# Changing a nanobody against a ThiS family protein

The nanobody covered a surface of a Haloplanus ThiS family protein where helices, strands and loops presented positively charged side chains alongside aromatic rings. All structures here were predicted, and each verdict on binding came from computation on those models, not from measurement.

Target sequence: MDLTVYGPLRSATGEKRVSVDPAEETVAGVIDAFVDAYPRAESHLVDDDGALRPSVRVTVDGERAALDDDCPADAEVALFPAMRGGNGA

Starting nanobody: QVQLVESGGGLAKPGGSLRLSCVATGTLSGIYYMGWYRQAPGKDRELVAEIDYDSSTIYADSVKGRFTISRDDAKNAVYLQMSDLKSEDTAVYYCNIEILNENVYSISILEYWGQGTRVTVSS

Predicted starting complex, target first:
Amino acid sequence: MDLTVYGPLRSATGEKRVSVDPAEETVAGVIDAFVDAYPRAESHLVDDDGALRPSVRVTVDGERAALDDDCPADAEVALFPAMRGGNGA
Amino acid sequence: QVQLVESGGGLAKPGGSLRLSCVATGTLSGIYYMGWYRQAPGKDRELVAEIDYDSSTIYADSVKGRFTISRDDAKNAVYLQMSDLKSEDTAVYYCNIEILNENVYSISILEYWGQGTRVTVSS
């Protein structure tokens, strides 16, 4: 399963695109496999209780998707972590 | 519509330094990511450094400790300070910006590239 990652997730992966092998073919399964492979990404995706942060966005083939949505092995998944608009100035 | 203007490339000796600059013109709004890529002759374009909206950075292993990326949102600029240059750093360096464009159904990325600035490191 191929993932495109954005923002601070690229600091954890070192790459724009990575592959994971989820145990379940769902969005939740993809996120679990990704966090397992790249532990430094975890805080950008989940809170201290392990719940997905509300501002995290996931797409499957460009369409917004929910955790329980099916994610076929040949899908193109993108992960967008929680973000703040250009406040760093 | 965004245009990227790169500068600061040129000829350097091994061990020397260069500072690359990239200034974006046009409308930059929302969330965007800025970075530097390079392409040596006969090779694929590779990531050199990237800085996100909260100033988190990544670097290719080959440049860690020698290159520093920074951004100046007031000037819509991204910089690459290159130190301890090596012949292997010879490439065309490209500025890149990615802007998120989202609605309730989908998310897409608007991607912009500069024309490139050549860096040559030769003894």

Numbering is sequential along each chain and follows no antibody scheme. Each variant was made from, and compared with, the baseline, meaning the best design so far.

## Isoleucine 109 to valine

Changing isoleucine 109 to valine in CDR3, the third binding loop, was predicted to improve binding. Both side chains rested against target Tyr6 and Phe80. Valine, one carbon smaller, may have fitted those rings more comfortably, and it entered the baseline.

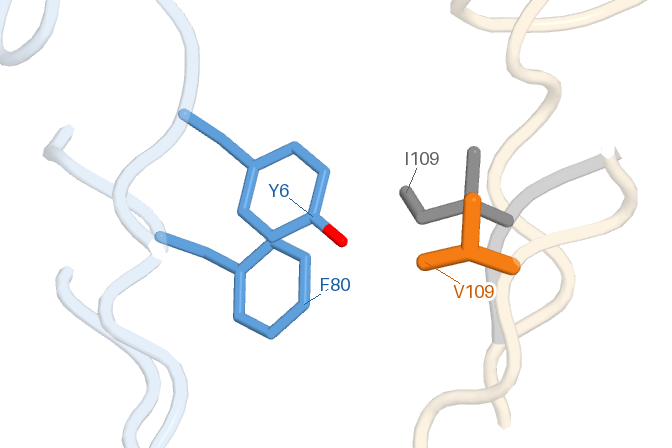
Isoleucine 109 (gray) to valine (orange), with target Tyr6 and Phe80 in blue. Here and below, any dashes link polar atoms that lie close in one sampled model; the discussion ignores those that don't recur across predictions.

## Isoleucine 107 to proline

Isoleucine 107 to proline, in CDR3, gave a far poorer predicted binder. Isoleucine had nestled against target Arg57, Thr59, Arg64 and Phe80 and shared a backbone hydrogen bond with Gly62. The variant could not be placed reliably, perhaps because proline restricts the backbone and lacks an amide hydrogen.

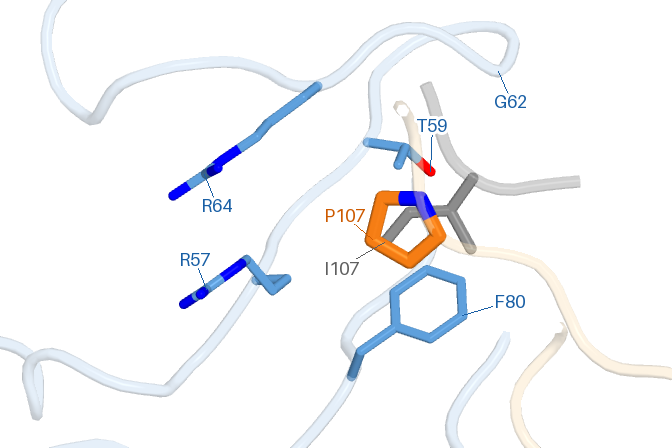
Isoleucine 107 to proline, with target Arg57, Thr59, Gly62, Arg64 and Phe80.

## Asparagine 103 to serine

Changing asparagine 103 to serine left predicted binding about the same, so asparagine stayed. This CDR3 position hydrogen-bonded to target Arg64 through its backbone, which serine could also do.

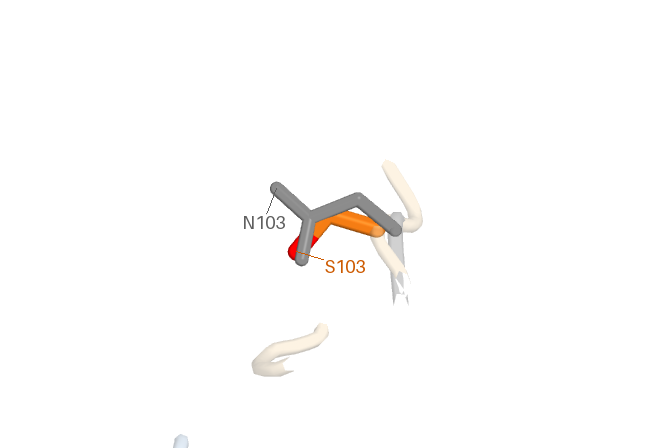
Asparagine 103 to serine, with no target residue near enough to draw.

## Glutamate 98 to aspartate

Glutamate 98 to aspartate, in CDR3, came out level in the prediction and was not kept. Glutamate had formed salt bridges with target Arg10 and Lys16. The shorter acid reached only Lys16, suggesting that this position's bridge to Arg10 was dispensable.

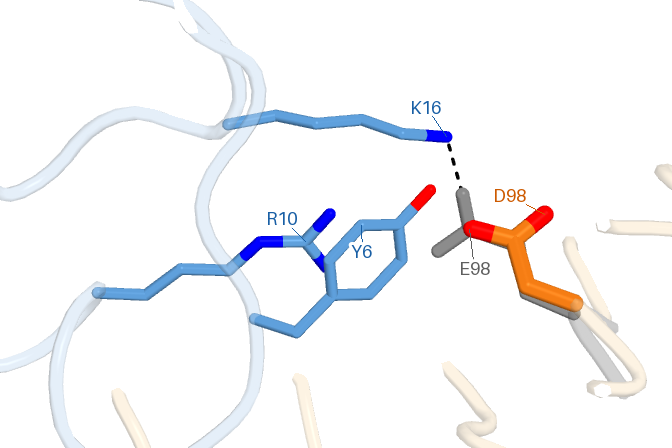
Glutamate 98 to aspartate, with target Tyr6, Arg10 and Lys16.

## Isoleucine 58 to threonine and glutamate 102 to tyrosine

Together, isoleucine 58 to threonine in CDR2 and glutamate 102 to tyrosine in CDR3 were predicted to impair binding severely. Isoleucine had leaned on target Arg10, and glutamate had made salt bridges with target Arg57 and Arg64. No trustworthy complex emerged, and lost packing, lost charge or both could have been responsible.

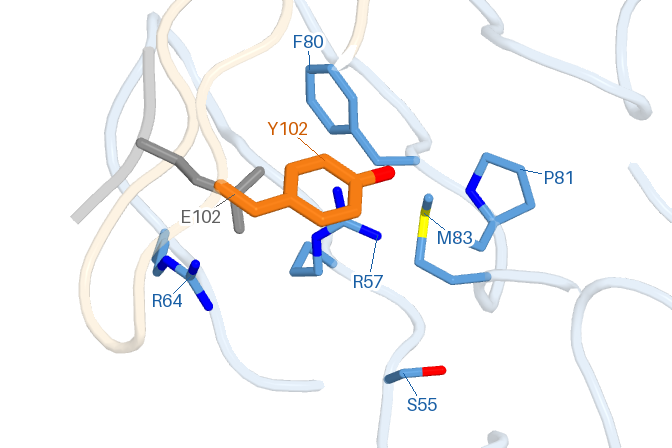
Glutamate 102 to tyrosine, overlaid on the earlier design's pose, with target residues including Arg57, Arg64 and Phe80.

## Tyrosine 32 to aspartate

The variant changing tyrosine 32 to aspartate, in CDR1, came out ahead in the prediction and became the baseline. Tyrosine had made no consistent contact, whereas aspartate grazed target Arg84. Binder Ile31 meanwhile lost its packing with target Met83. Such sparse contacts explained little, though an acid may have suited the positive surroundings.

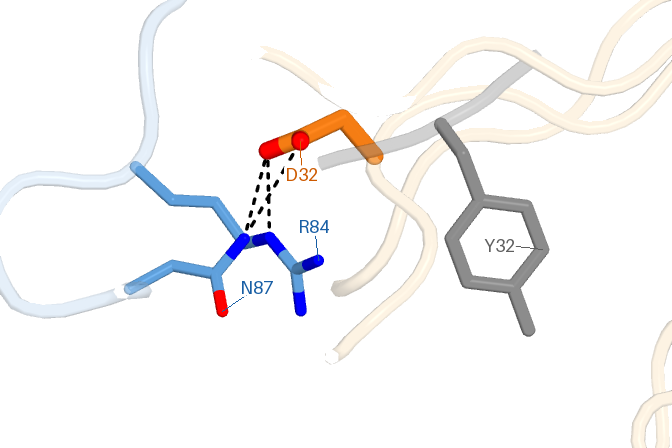
Tyrosine 32 to aspartate, with target Arg84 and Asn87.

## Glutamate 50 to asparagine

Changing glutamate 50 to asparagine in CDR2 produced a much poorer predicted binder. A salt bridge with target Arg10 gave way to packing against target Gly7. Among other shifts, binder Tyr37 gained a hydrogen bond to Arg10, while binder Tyr33, Tyr37 and Ile58 lost their packing with target Tyr6, Lys16 and Arg10, respectively. A neutral amide apparently could not replace the charge.

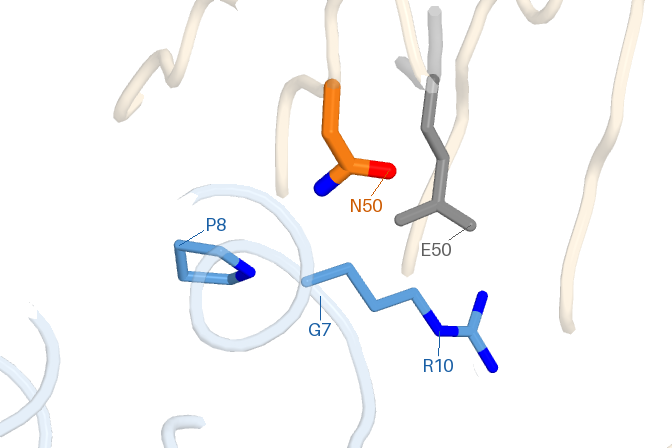
Glutamate 50 to asparagine, with target Gly7, Pro8 and Arg10.

## Leucine 100 to arginine and isoleucine 107 to methionine

Pairing leucine 100 to arginine with isoleucine 107 to methionine put the variant far behind in the prediction. Both original CDR3 residues had pressed against target Phe80, with leucine also meeting target Met83. The variant's placement was uncertain. A positive charge near the target's arginines or a longer chain at 107 might have interfered, but the two effects were not separated.

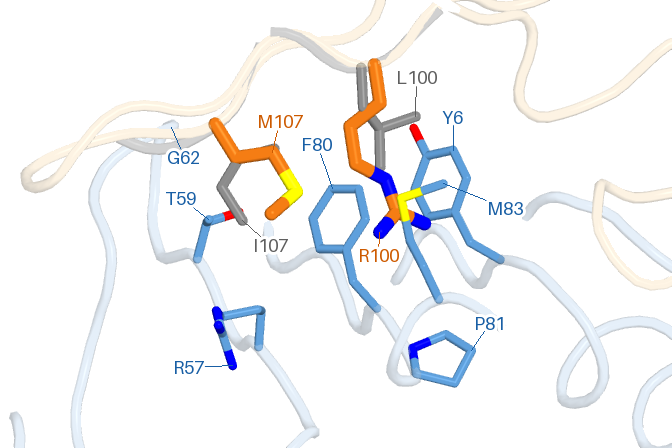
Leucine 100 to arginine and isoleucine 107 to methionine, with target residues including Arg57, Phe80 and Met83.

## Isoleucine 31 to asparagine

Isoleucine 31 to asparagine, in CDR1, was predicted to impair binding. Isoleucine had no lasting partner in this baseline, and asparagine only brushed target Met83 and Arg84, so the contacts did not explain the setback.

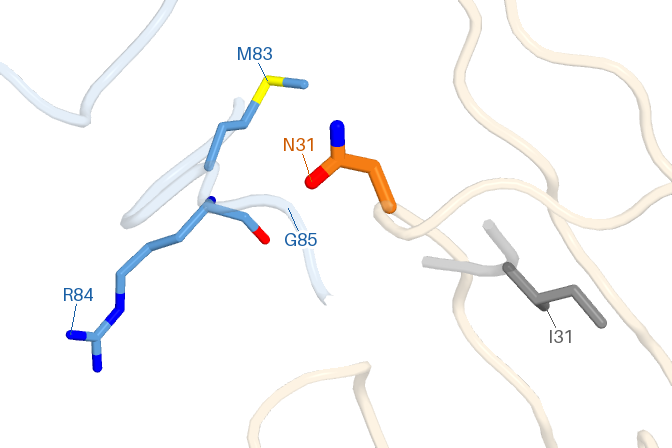
Isoleucine 31 to asparagine, with the old binder overlaid on the new pose beside target Met83, Arg84 and Gly85.

## Tyrosine 53 to lysine and tyrosine 105 to serine

Combining tyrosine 53 to lysine in CDR2 with tyrosine 105 to serine in CDR3 made a better predicted binder, and both were carried forward. Position 53 gave up faint contact with target Met83 and Arg84, while serine preserved the backbone hydrogen bond with target Arg64. Elsewhere, binder Leu47 gained a backbone hydrogen bond with target Gly14, and binder Glu111 settled against target Lys16. The nanobody may have seated better overall, though neither change could be credited alone.

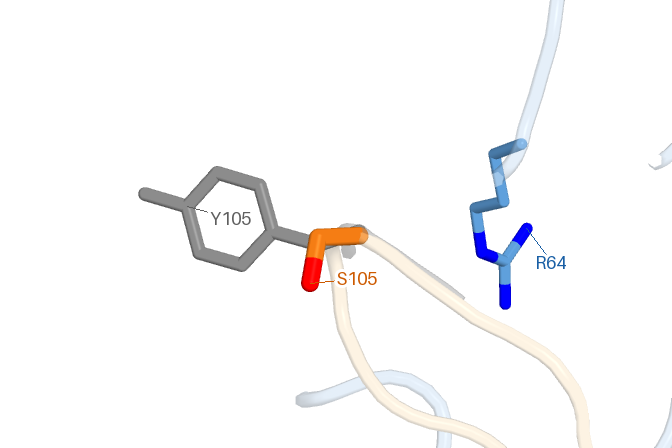
Tyrosine 105 to serine, with target Arg64.

## Asparagine 103 to threonine

Asparagine 103 to threonine made no appreciable difference to predicted binding and was set aside. As with serine, the backbone hydrogen bond to target Arg64 survived. A salt bridge between binder Asp61 and target Arg40 disappeared without evident cost.

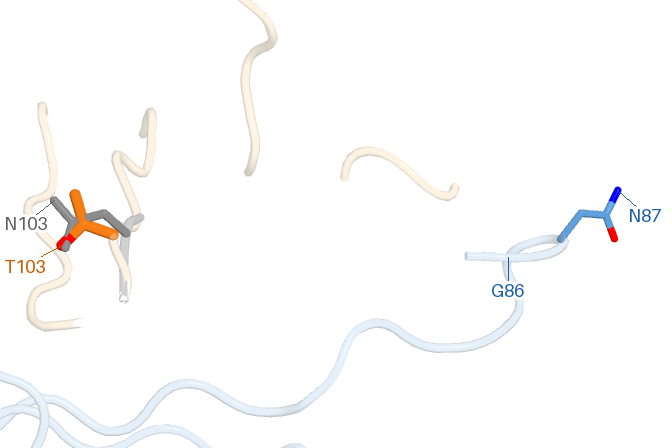
Asparagine 103 to threonine, with target Gly86 and Asn87.

## Serine 106 to threonine

Changing serine 106 to threonine in CDR3 roughly tied with the baseline in the prediction, so serine remained. Serine had skimmed target Gly62, Glu63 and Arg64, while threonine, with its extra methyl group, lay against Glu63. Binder Lys64 also approached target Arg40, and repulsion between them may have offset any gain.

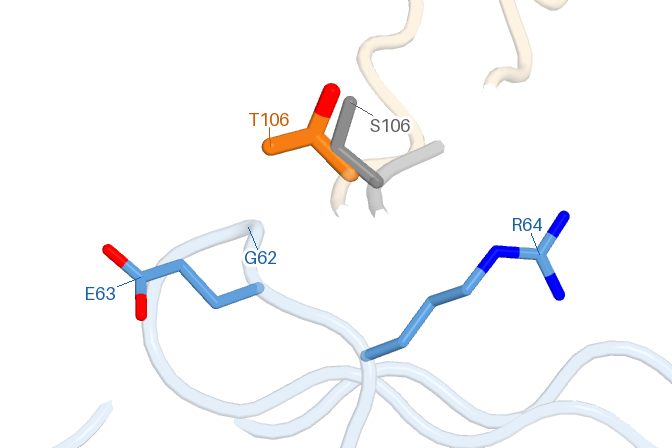
Serine 106 to threonine, with target Gly62, Glu63 and Arg64.

## Serine 29 to phenylalanine and aspartate 32 to tyrosine

With serine 29 to phenylalanine and aspartate 32 to tyrosine, both in CDR1, the variant came out far behind in the prediction. Neither position had held a steady contact. Afterwards, tyrosine merely grazed target Ala89, and binder Ile58 lost its packing with target Arg10. The result agreed with the earlier preference for aspartate, although phenylalanine may have contributed.

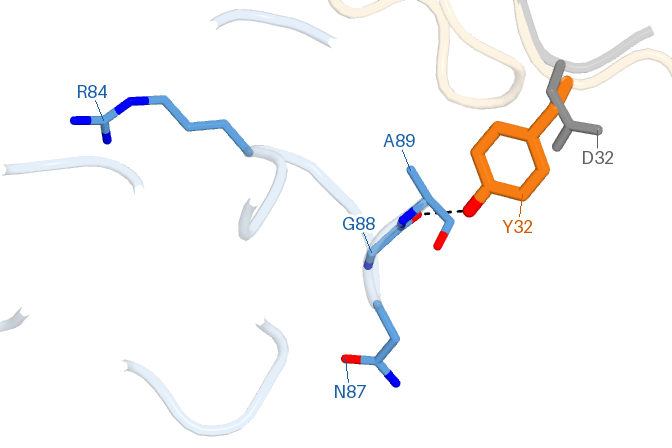
Aspartate 32 to tyrosine, with target Arg84, Asn87, Gly88 and Ala89.

## Isoleucine 107 to valine

Shortening isoleucine 107 to valine yielded a poorer predicted binder. Valine kept the backbone bond with target Gly62 and the packing with Thr59, Arg64 and Phe80, but no longer reached Arg57. The carbon that had been expendable at binder position 109 seemed to fill useful space here.

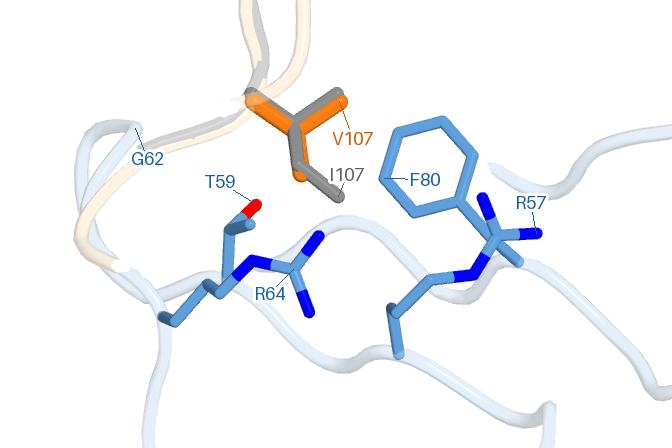
Isoleucine 107 to valine, with target Arg57, Thr59, Gly62, Arg64 and Phe80.

## Glutamate 50 to asparagine on the newer baseline

On this baseline, glutamate 50 to asparagine was predicted to impair binding sharply. Contact with target Gly7 again replaced the Arg10 salt bridge, and a hydrogen bond from binder Tyr37 to that arginine evidently could not compensate. Binder Tyr37 and Ile58 lost packing as before, and binder Leu47 lost its bond with target Gly14.

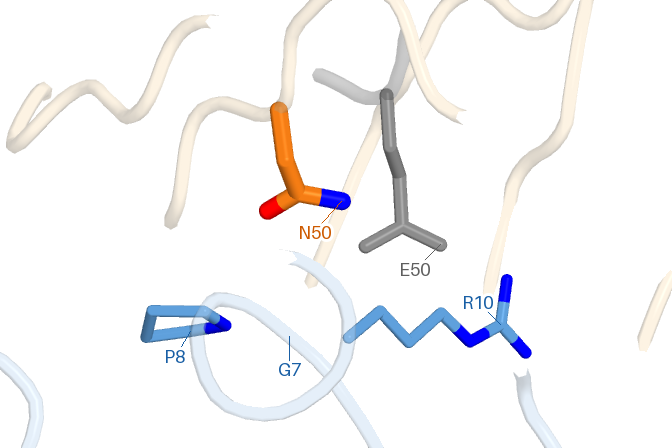
Glutamate 50 to asparagine, beside target Gly7, Pro8 and Arg10.

## Lysine 53 to phenylalanine

Lysine 53 to phenylalanine left predicted binding essentially unchanged, and lysine was retained. Unlike lysine, the ring lay against target Ala82, Met83 and Arg84. That arginine also gained a hydrogen bond with binder Ile31 and a salt bridge with binder Asp32. These additions may have been cancelled out, since binder Arg71 brought a like charge near it and binder Glu111 lost its packing with target Lys16.

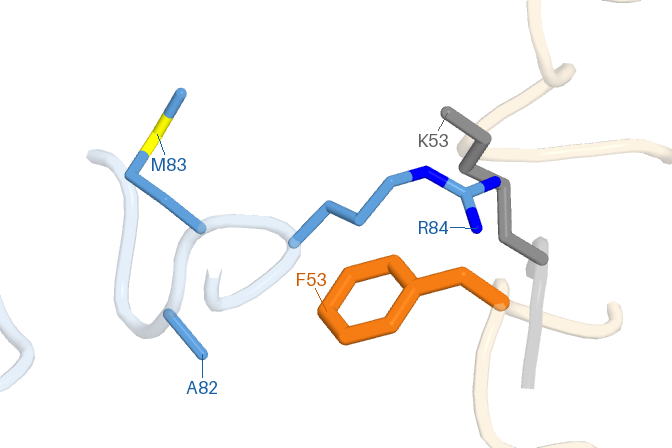
Lysine 53 to phenylalanine, with target Ala82, Met83 and Arg84.

## The resulting design

The best design combined tyrosine 32 to aspartate, tyrosine 53 to lysine, tyrosine 105 to serine and isoleucine 109 to valine. It was a far better predicted binder than the starting nanobody, with a confidently modelled interface.

Final nanobody: QVQLVESGGGLAKPGGSLRLSCVATGTLSGIDYMGWYRQAPGKDRELVAEIDKDSSTIYADSVKGRFTISRDDAKNAVYLQMSDLKSEDTAVYYCNIEILNENVSSISVLEYWGQGTRVTVSS

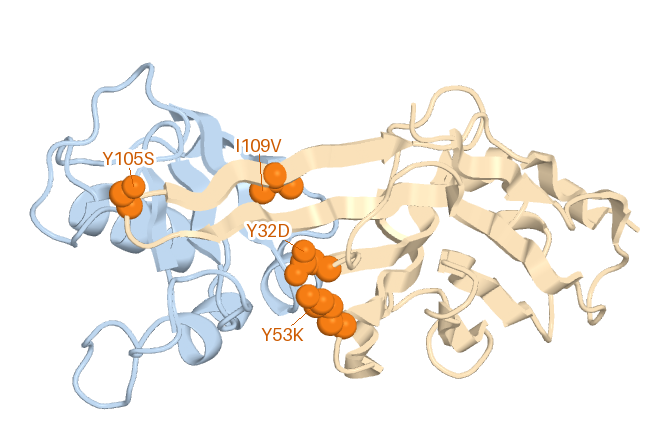
The final complex, with the target pale blue, the binder pale orange and the changed side chains as orange spheres.

## What this target wants from a binder

The predictions favored acids facing the target's positive charges, most clearly binder Glu50 opposite target Arg10. Binder Glu102 paired with target Arg57 and Arg64, and binder Glu111 with target Lys16 and Arg17, though neither was tested alone. Either acid served at position 98, and aspartate was preferred to tyrosine at 32.

They also favored well-sized aliphatic side chains around target Phe80: binder Leu100, Ile107 and Val109, the last also meeting target Tyr6. Binder positions 103 and 105 held target Arg64 through their backbones and accepted small polar residues.

The changes to avoid, by these predictions, were a neutral amide at 50, proline or valine at 107, and asparagine at 31. Removing the acid at 102 or adding a positive charge at 100 remained suspect, as each was tried only alongside another change. Extra contacts around target Arg84 did not by themselves ensure better predicted binding.